The target is the ribonuclease VapC from Alphaproteobacteria. The site is a mostly helical surface, where a hydrophobic patch is bordered by polar side chains, and a 68-residue minibinder meets it with its beta strands.

Target sequence: MTTVVLDASAVLAVLLQEPGAERAHACLSGALCTTVNLAEILAACADKGLSLTVPDALMTGHSVRYVDFDKDLALTAALLRPATRHKGLSLGDRACLALAIREGATAITTDRAWADLDVGCHIEVIR

Starting binder: MRRYRARFMAPYLEGGTRVFLFFLVNLDDPDDRRWVLVEVDAAEVDTPEDAAEVYARENGVDVELDLN

Backbone model:
């Protein structure tokens, strides 16, 4: 069983019960999530009027580990711009990929734009 | 009486309070769907089944816990 890194879209699929929710939920146990992606998740929940205790309970209840976005991740995310710019990946998307590369982990996303990326980590598109 | 299918989504312990996170869908109205946090005294309730029964009793609803 390999380590996974959660893109914000994967966690939001669970929280909003969108396509991919079941696979995303199955991936939560022991997964990694950058604090950039956490900020995105919490902001989206706030915009929807969802109590922020819900994402906290979901993530903490599955022992998701938050990883601070440090200088090394920032560098890797910046270096991902040439390979990802044409797909429009955000800073948060590149933060997720950067962590997956660093950890030798699989990045989990609902965004099909990631499917063809050759960026140095495995990617699973769950939608 | 409203009838919900509940899926147990996560356990969560906060101090002496045990929290069970469910996602509920009304069996007769799929637009009536929501997240529910059931907070219970950890000394009194320690299973999602019992927490769902607490929620059902307190809210006057029927809850069927989804095992799959």
């Amino acid at each position: 069983m390999t380590t996974v890194v959660l893109d914000a879209s994967a966690v939001l699929a669970v929280l909003l019960q969108e396509p991919g929710a079941e696979r995303a939920h199955a991936c939560l146990s022991g997964a990694l999530c950058t604090t950039v992606n956490l900020a995105e998740i919490l902001a989206a929940c706030a915009d929807k009027g969802l109590s922020l205790t819900v994402p906290d309970a979901l993530m903490t209840g599955h022992s998701v580990r938050y990883v601070d976005f440090d200088k090394d991740l920032a560098l890797t995310a910046a270096l991902l711009r040439p390979a990802t710019r044409h797909k429009g990946l955000s800073l948060g998307d590149r933060a997720c990929l950067a962590l997956a590369i660093r950890e030798g982990a699989t990045a989990i996303t609902t965004d099909r734009a990631w499917a063809d990326l050759d960026v140095g980590c495995h990617i699973e598109v769950i939608r | 009486m409203r009838r919900y299918r509940a899926r147990f989504m996560a356990p969560y312990l906060e101090g002496g309070t045990r929290v069970f996170l469910f996602f509920l869908v009304n069996l007769d109205d799929p637009d009536d769907r929501r997240w529910v946090l059931v907070e219970v005294d950890a000394a009194e309730v320690d299973t999602p089944e019992d927490a769902a029964e607490v929620y059902a009793r307190e809210n006057g609803v029927d809850v069927e816990l989804d095992l799959n």

Every structure and outcome here comes from computation, not from an experiment. Each mutant is made from the baseline, the best design so far, and swaps always refer to binder residues.

Next to the starting design, the Met9Arg/Phe23Gln mutant is predicted to bind far worse. Binder Met9 had made backbone hydrogen bonds to target His25 and His62, while binder Phe23 rested against target Gln17. The mutant cannot be placed reliably, so neither swap can be singled out, and both are dropped.

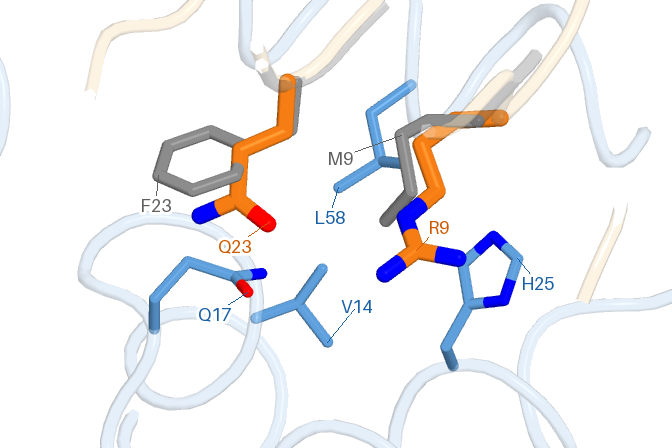
Met9Arg/Phe23Gln is overlaid on the earlier pose, with old side chains gray, new ones orange, and target Val14, Gln17, His25 and Leu58 blue. Only one of the repeated predictions is pictured each time, with dashes for its possible hydrogen bonds; the discussion ignores those that don't recur across predictions.

Introduced into this binder, Arg7Thr/Met9Leu/Pro11Asn/Asn68Gln is a predicted improvement and becomes the baseline. Binder Leu9 keeps the backbone bonds but stops packing against target His25, and binder Asn11 only grazes target Gly61. The new residues at 7 and 68 make marginal contact. Nearby packing rearranges, with binder Leu21 reaching target Val54, but no single swap can claim the gain.

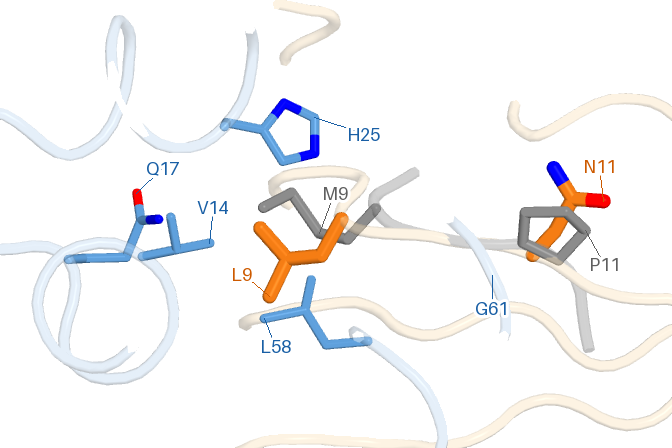
Met9Leu and Pro11Asn appear with target Val14, Gln17, His25, Leu58 and Gly61.

For Phe8His/Ala10Leu, modelled binding deteriorates sharply. Binder Phe8 had hardly touched the target, whereas Ala10 sat against target Leu58. Leucine may be too bulky there, but no dependable pose emerges to support that inference.

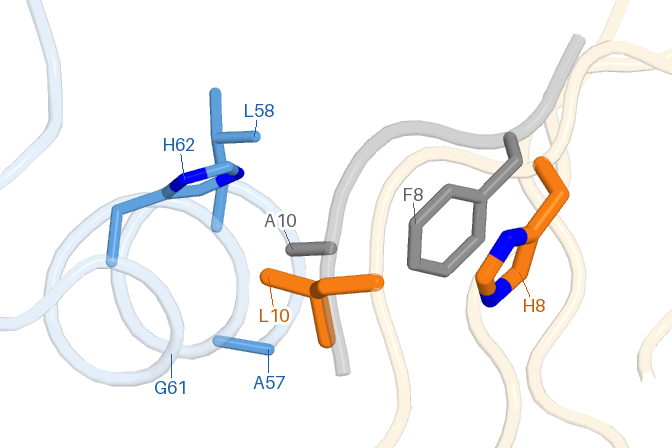
Phe8His/Ala10Leu is shown with target Ala57, Leu58, Gly61 and His62.

With Thr7Glu/Ala10Val, computed binding is on par with the baseline, which stays. Binder Glu7 brushes target Gln17, as threonine did. Binder Val10 trades target Leu58 for Gly61 and His62, and binder Leu9 loses its backbone bond to the latter. A modest increase in size seems to be accommodated.

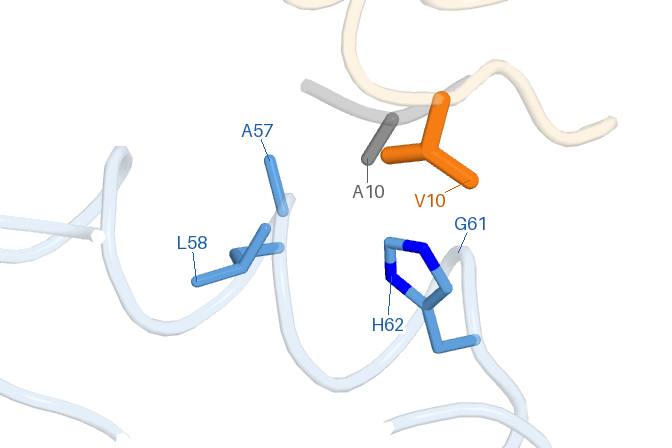
Ala10Val is shown among target Ala57, Leu58, Gly61 and His62.

Compared with the baseline, Tyr12Ser/Phe23His is expected to bind much more weakly. Binder His23 still lies against target Gln17, but binder Ser12 scarcely reaches the surface that tyrosine covered, target Ala57, Thr60 and Gly61. Losing that broad ring is the likelier cause, though the swaps are not separated.

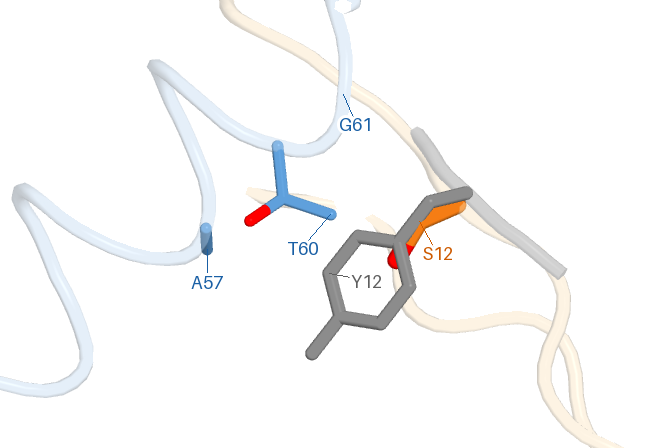
Tyr12Ser appears beside target Ala57, Thr60 and Gly61.

Ala10Val/Asn11Gln is a neutral change for predicted binding and is not kept. Valine again moves the contact from target Leu58 to Gly61 and His62. Binder Gln11, like asparagine, only skims target Gly61, so its extra length appears to add little.

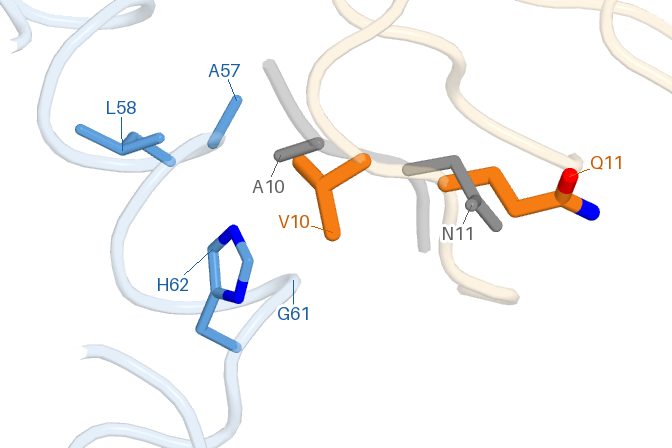
Ala10Val/Asn11Gln is drawn with target Ala57, Leu58, Gly61 and His62.

For Leu21Glu/Trp35Phe, binding is predicted to weaken. Binder Leu21 had covered target Val54, Ala57 and Leu58, whereas glutamate hydrogen-bonds to target His25 and His62. The pose shifts, and binder Leu9 loses its backbone bonds to those histidines. Binder Phe35 still finds hydrophobic partners but lacks the ring NH with which tryptophan can bond to the backbone of target Leu15. Either swap could be responsible.

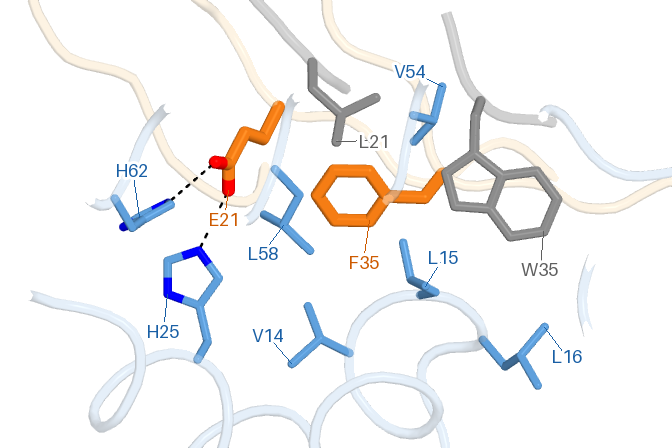
Leu21Glu/Trp35Phe is shown with target residues including Leu15, His25, Val54, Leu58 and His62.

With Asp31Glu, modelled binding matches that of the baseline, which is retained. Neither acid at this loop position makes lasting contact with the target.

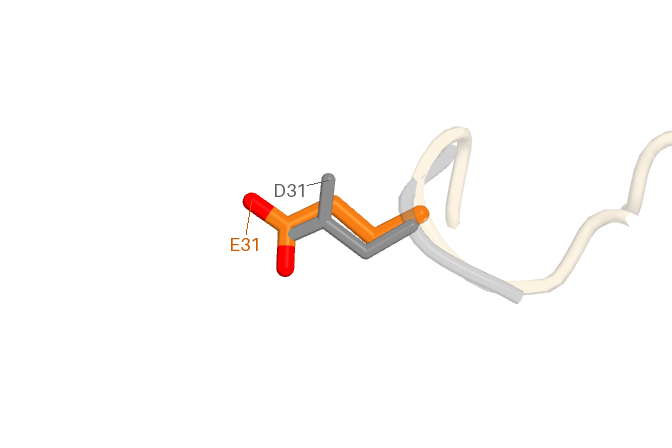
Asp31Glu is shown with no target residue near enough to draw.

Next to the baseline, Phe8Tyr/Asp66Lys is predicted to bind better, and both swaps are carried forward. Binder Lys66, on the fourth strand, forms a salt bridge with target Glu22, where aspartate had no stable contact. Binder Gln68 also settles against target His25, while binder Tyr8 stays peripheral. The charge reversal plausibly helps beside an acidic residue, but it is not tested alone.

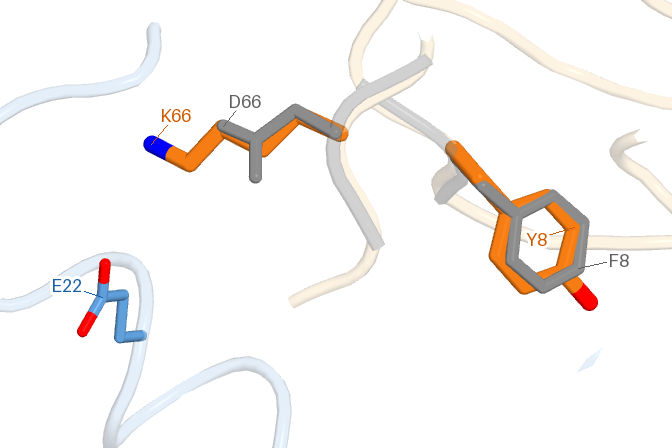
Phe8Tyr/Asp66Lys appears with target Glu22.

Introduced alone, Thr7Asn is a setback for computed binding. Both side chains only graze target Gln17, but the hydrogen bond that binder Gln68 makes to that residue in the baseline disappears. The cost may therefore be indirect.

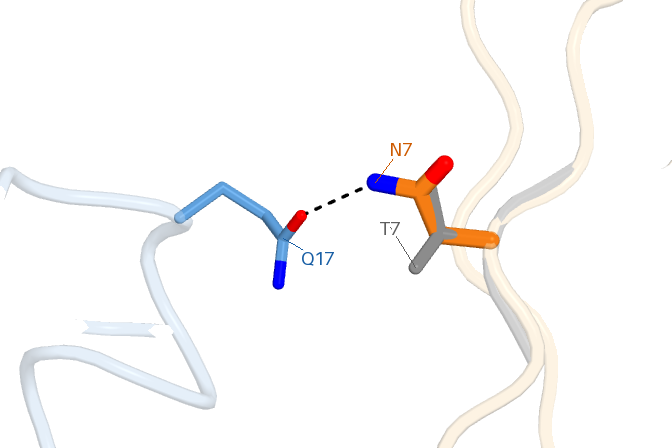
Thr7Asn is shown beside target Gln17.

For Trp35His, predicted binding improves, and this mutant becomes the baseline. Histidine also offers a ring NH, and it preserves both the hydrogen bond to the target's Leu15 backbone and the packing against Leu50 and Val54. Packing against target Leu15 and Leu16 is lost, as is the salt bridge from binder Lys66. The contacts suggest why the smaller ring is tolerated but do not explain the gain.

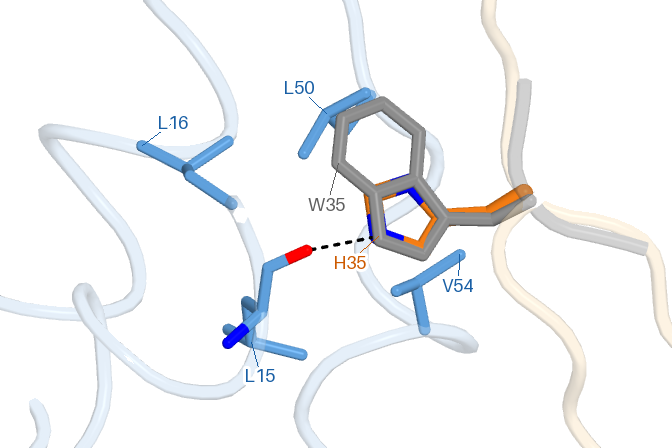
Trp35His is drawn with target Leu15, Leu16, Leu50 and Val54.

With Thr7Lys/Leu9Ile, expected binding is far weaker than the baseline's. Isoleucine branches close to the main chain and might disturb the backbone bonds from position 9 to target His25 and His62. With no trustworthy pose, however, the lysine is also a suspect.

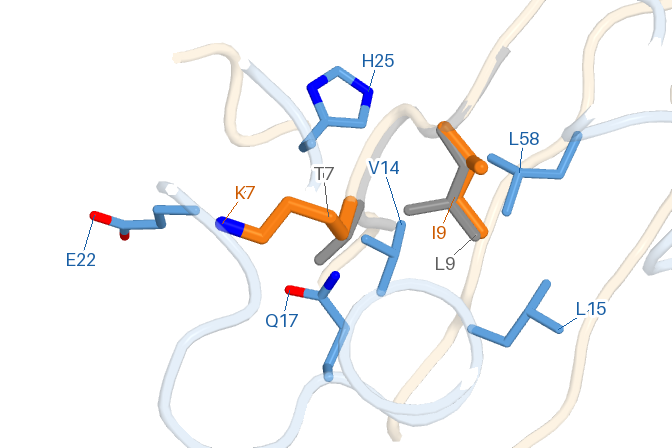
Thr7Lys/Leu9Ile is overlaid on the earlier pose near target Val14, Leu15, Gln17, Glu22, His25 and Leu58.

Compared with the baseline, Thr7Val/Arg34Glu is modelled to bind about equally well and is set aside. Binder Val7 packs against target Gln17 and the salt bridge to target Glu22 returns, while position 34 stays out of the interface. Added contacts need not make a better design.

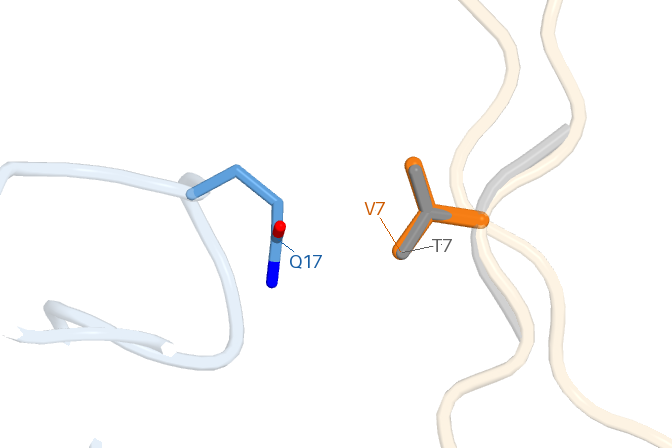
Thr7Val appears next to target Gln17.

Introduced together, Leu9Phe/Ala10Arg/Leu21Ser/Leu37Ile is a severe setback for predicted binding. Binder Ala10 and Leu21 had both rested on target Leu58, and a large cation and a small polar side chain seem poor replacements. The mutant has no reliable placement, so the cause remains open.

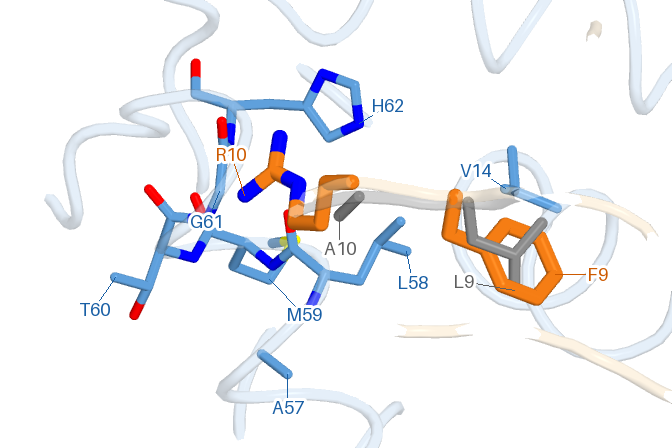
Leu9Phe and Ala10Arg are overlaid on the earlier pose, with target Val14 and Ala57 through His62.

For Asp50Ala, computed binding is essentially unchanged, and the baseline stands. This position lies in the binder's helix, where neither side chain steadily engages the target.

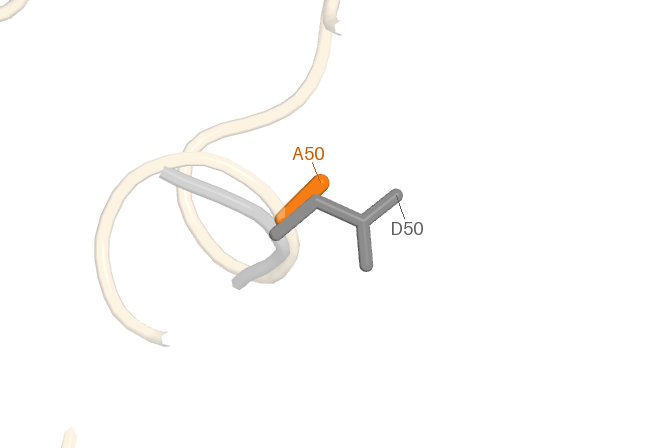
Asp50Ala is shown without target residues, as none lies close by.

With Leu21Gln/His35Leu, predicted binding is much weaker than the baseline's. The binder adopts a different pose, in which Gln21 hydrogen-bonds to the backbone of target Leu79 and binder Leu35 packs against the same residue. Removing a hydrophobic contact and a hydrogen-bonding ring together probably undermines the original arrangement.

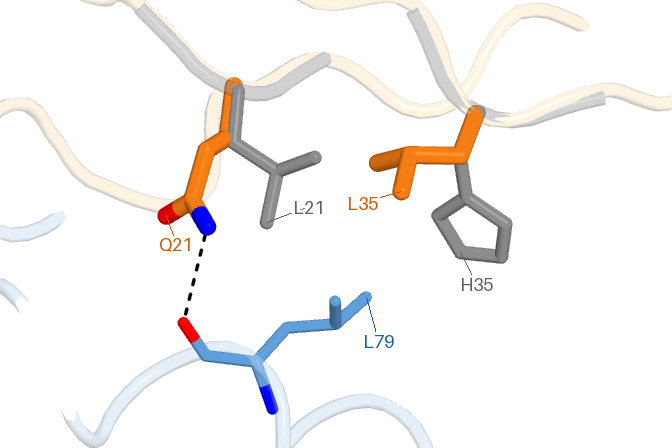
Leu21Gln/His35Leu appears with target Leu79, the old binder superimposed on the new pose.

Next to the baseline, Leu37Ile is predicted to bind about as well and is not adopted. Isoleucine packs against target Thr53, which leucine only brushed, and the salt bridge to target Glu22 reappears without evident benefit.

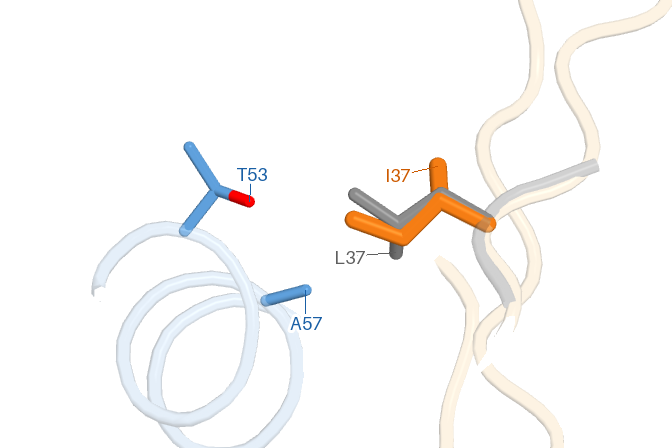
Leu37Ile is shown with target Thr53 and Ala57.

The best design overall is Arg7Thr/Phe8Tyr/Met9Leu/Pro11Asn/Trp35His/Asp66Lys/Asn68Gln. It is predicted to bind far better than the start, and its interface is modelled with confidence.

Final binder: MRRYRATYLANYLEGGTRVFLFFLVNLDDPDDRRHVLVEVDAAEVDTPEDAAEVYARENGVDVELKLQ

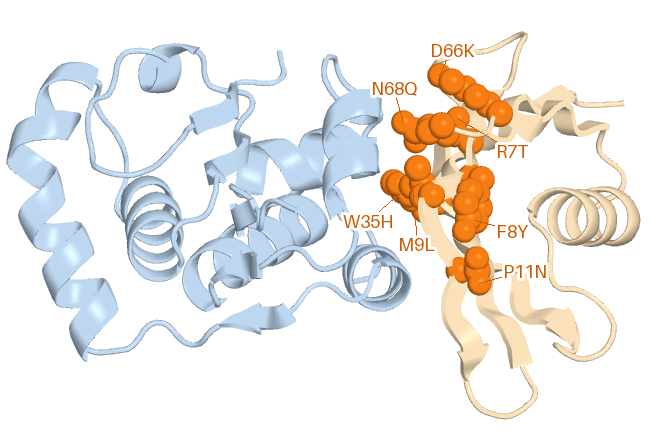
The final complex shows the target in pale blue, the binder in pale orange, and side chains changed from the start as orange spheres.

The predictions favor a binder whose first strand hydrogen-bonds through the backbone of position 9 to target His25 and His62, with leucine or methionine at that position. Against the target helix spanning Ala57 to Gly61, they favor a small binder residue at 10, an aromatic ring at 12 and a hydrophobic leucine at 21. At 35, a ring that can donate a hydrogen bond to the backbone of target Leu15 fits well, histidine more so than tryptophan. On the polar rim, binder Phe23 and Gln68 meet target Gln17. Binder Lys66 may complement target Glu22, although that salt bridge comes and goes without tracking the outcome.

The predictions disfavor asparagine at 7. They also argue against large side chains at 10, serine at 12, polar or charged residues at 21, loss of the donor at 35, and arginine, isoleucine or phenylalanine at 9, though each of these warnings rests on mutants carrying more than one swap.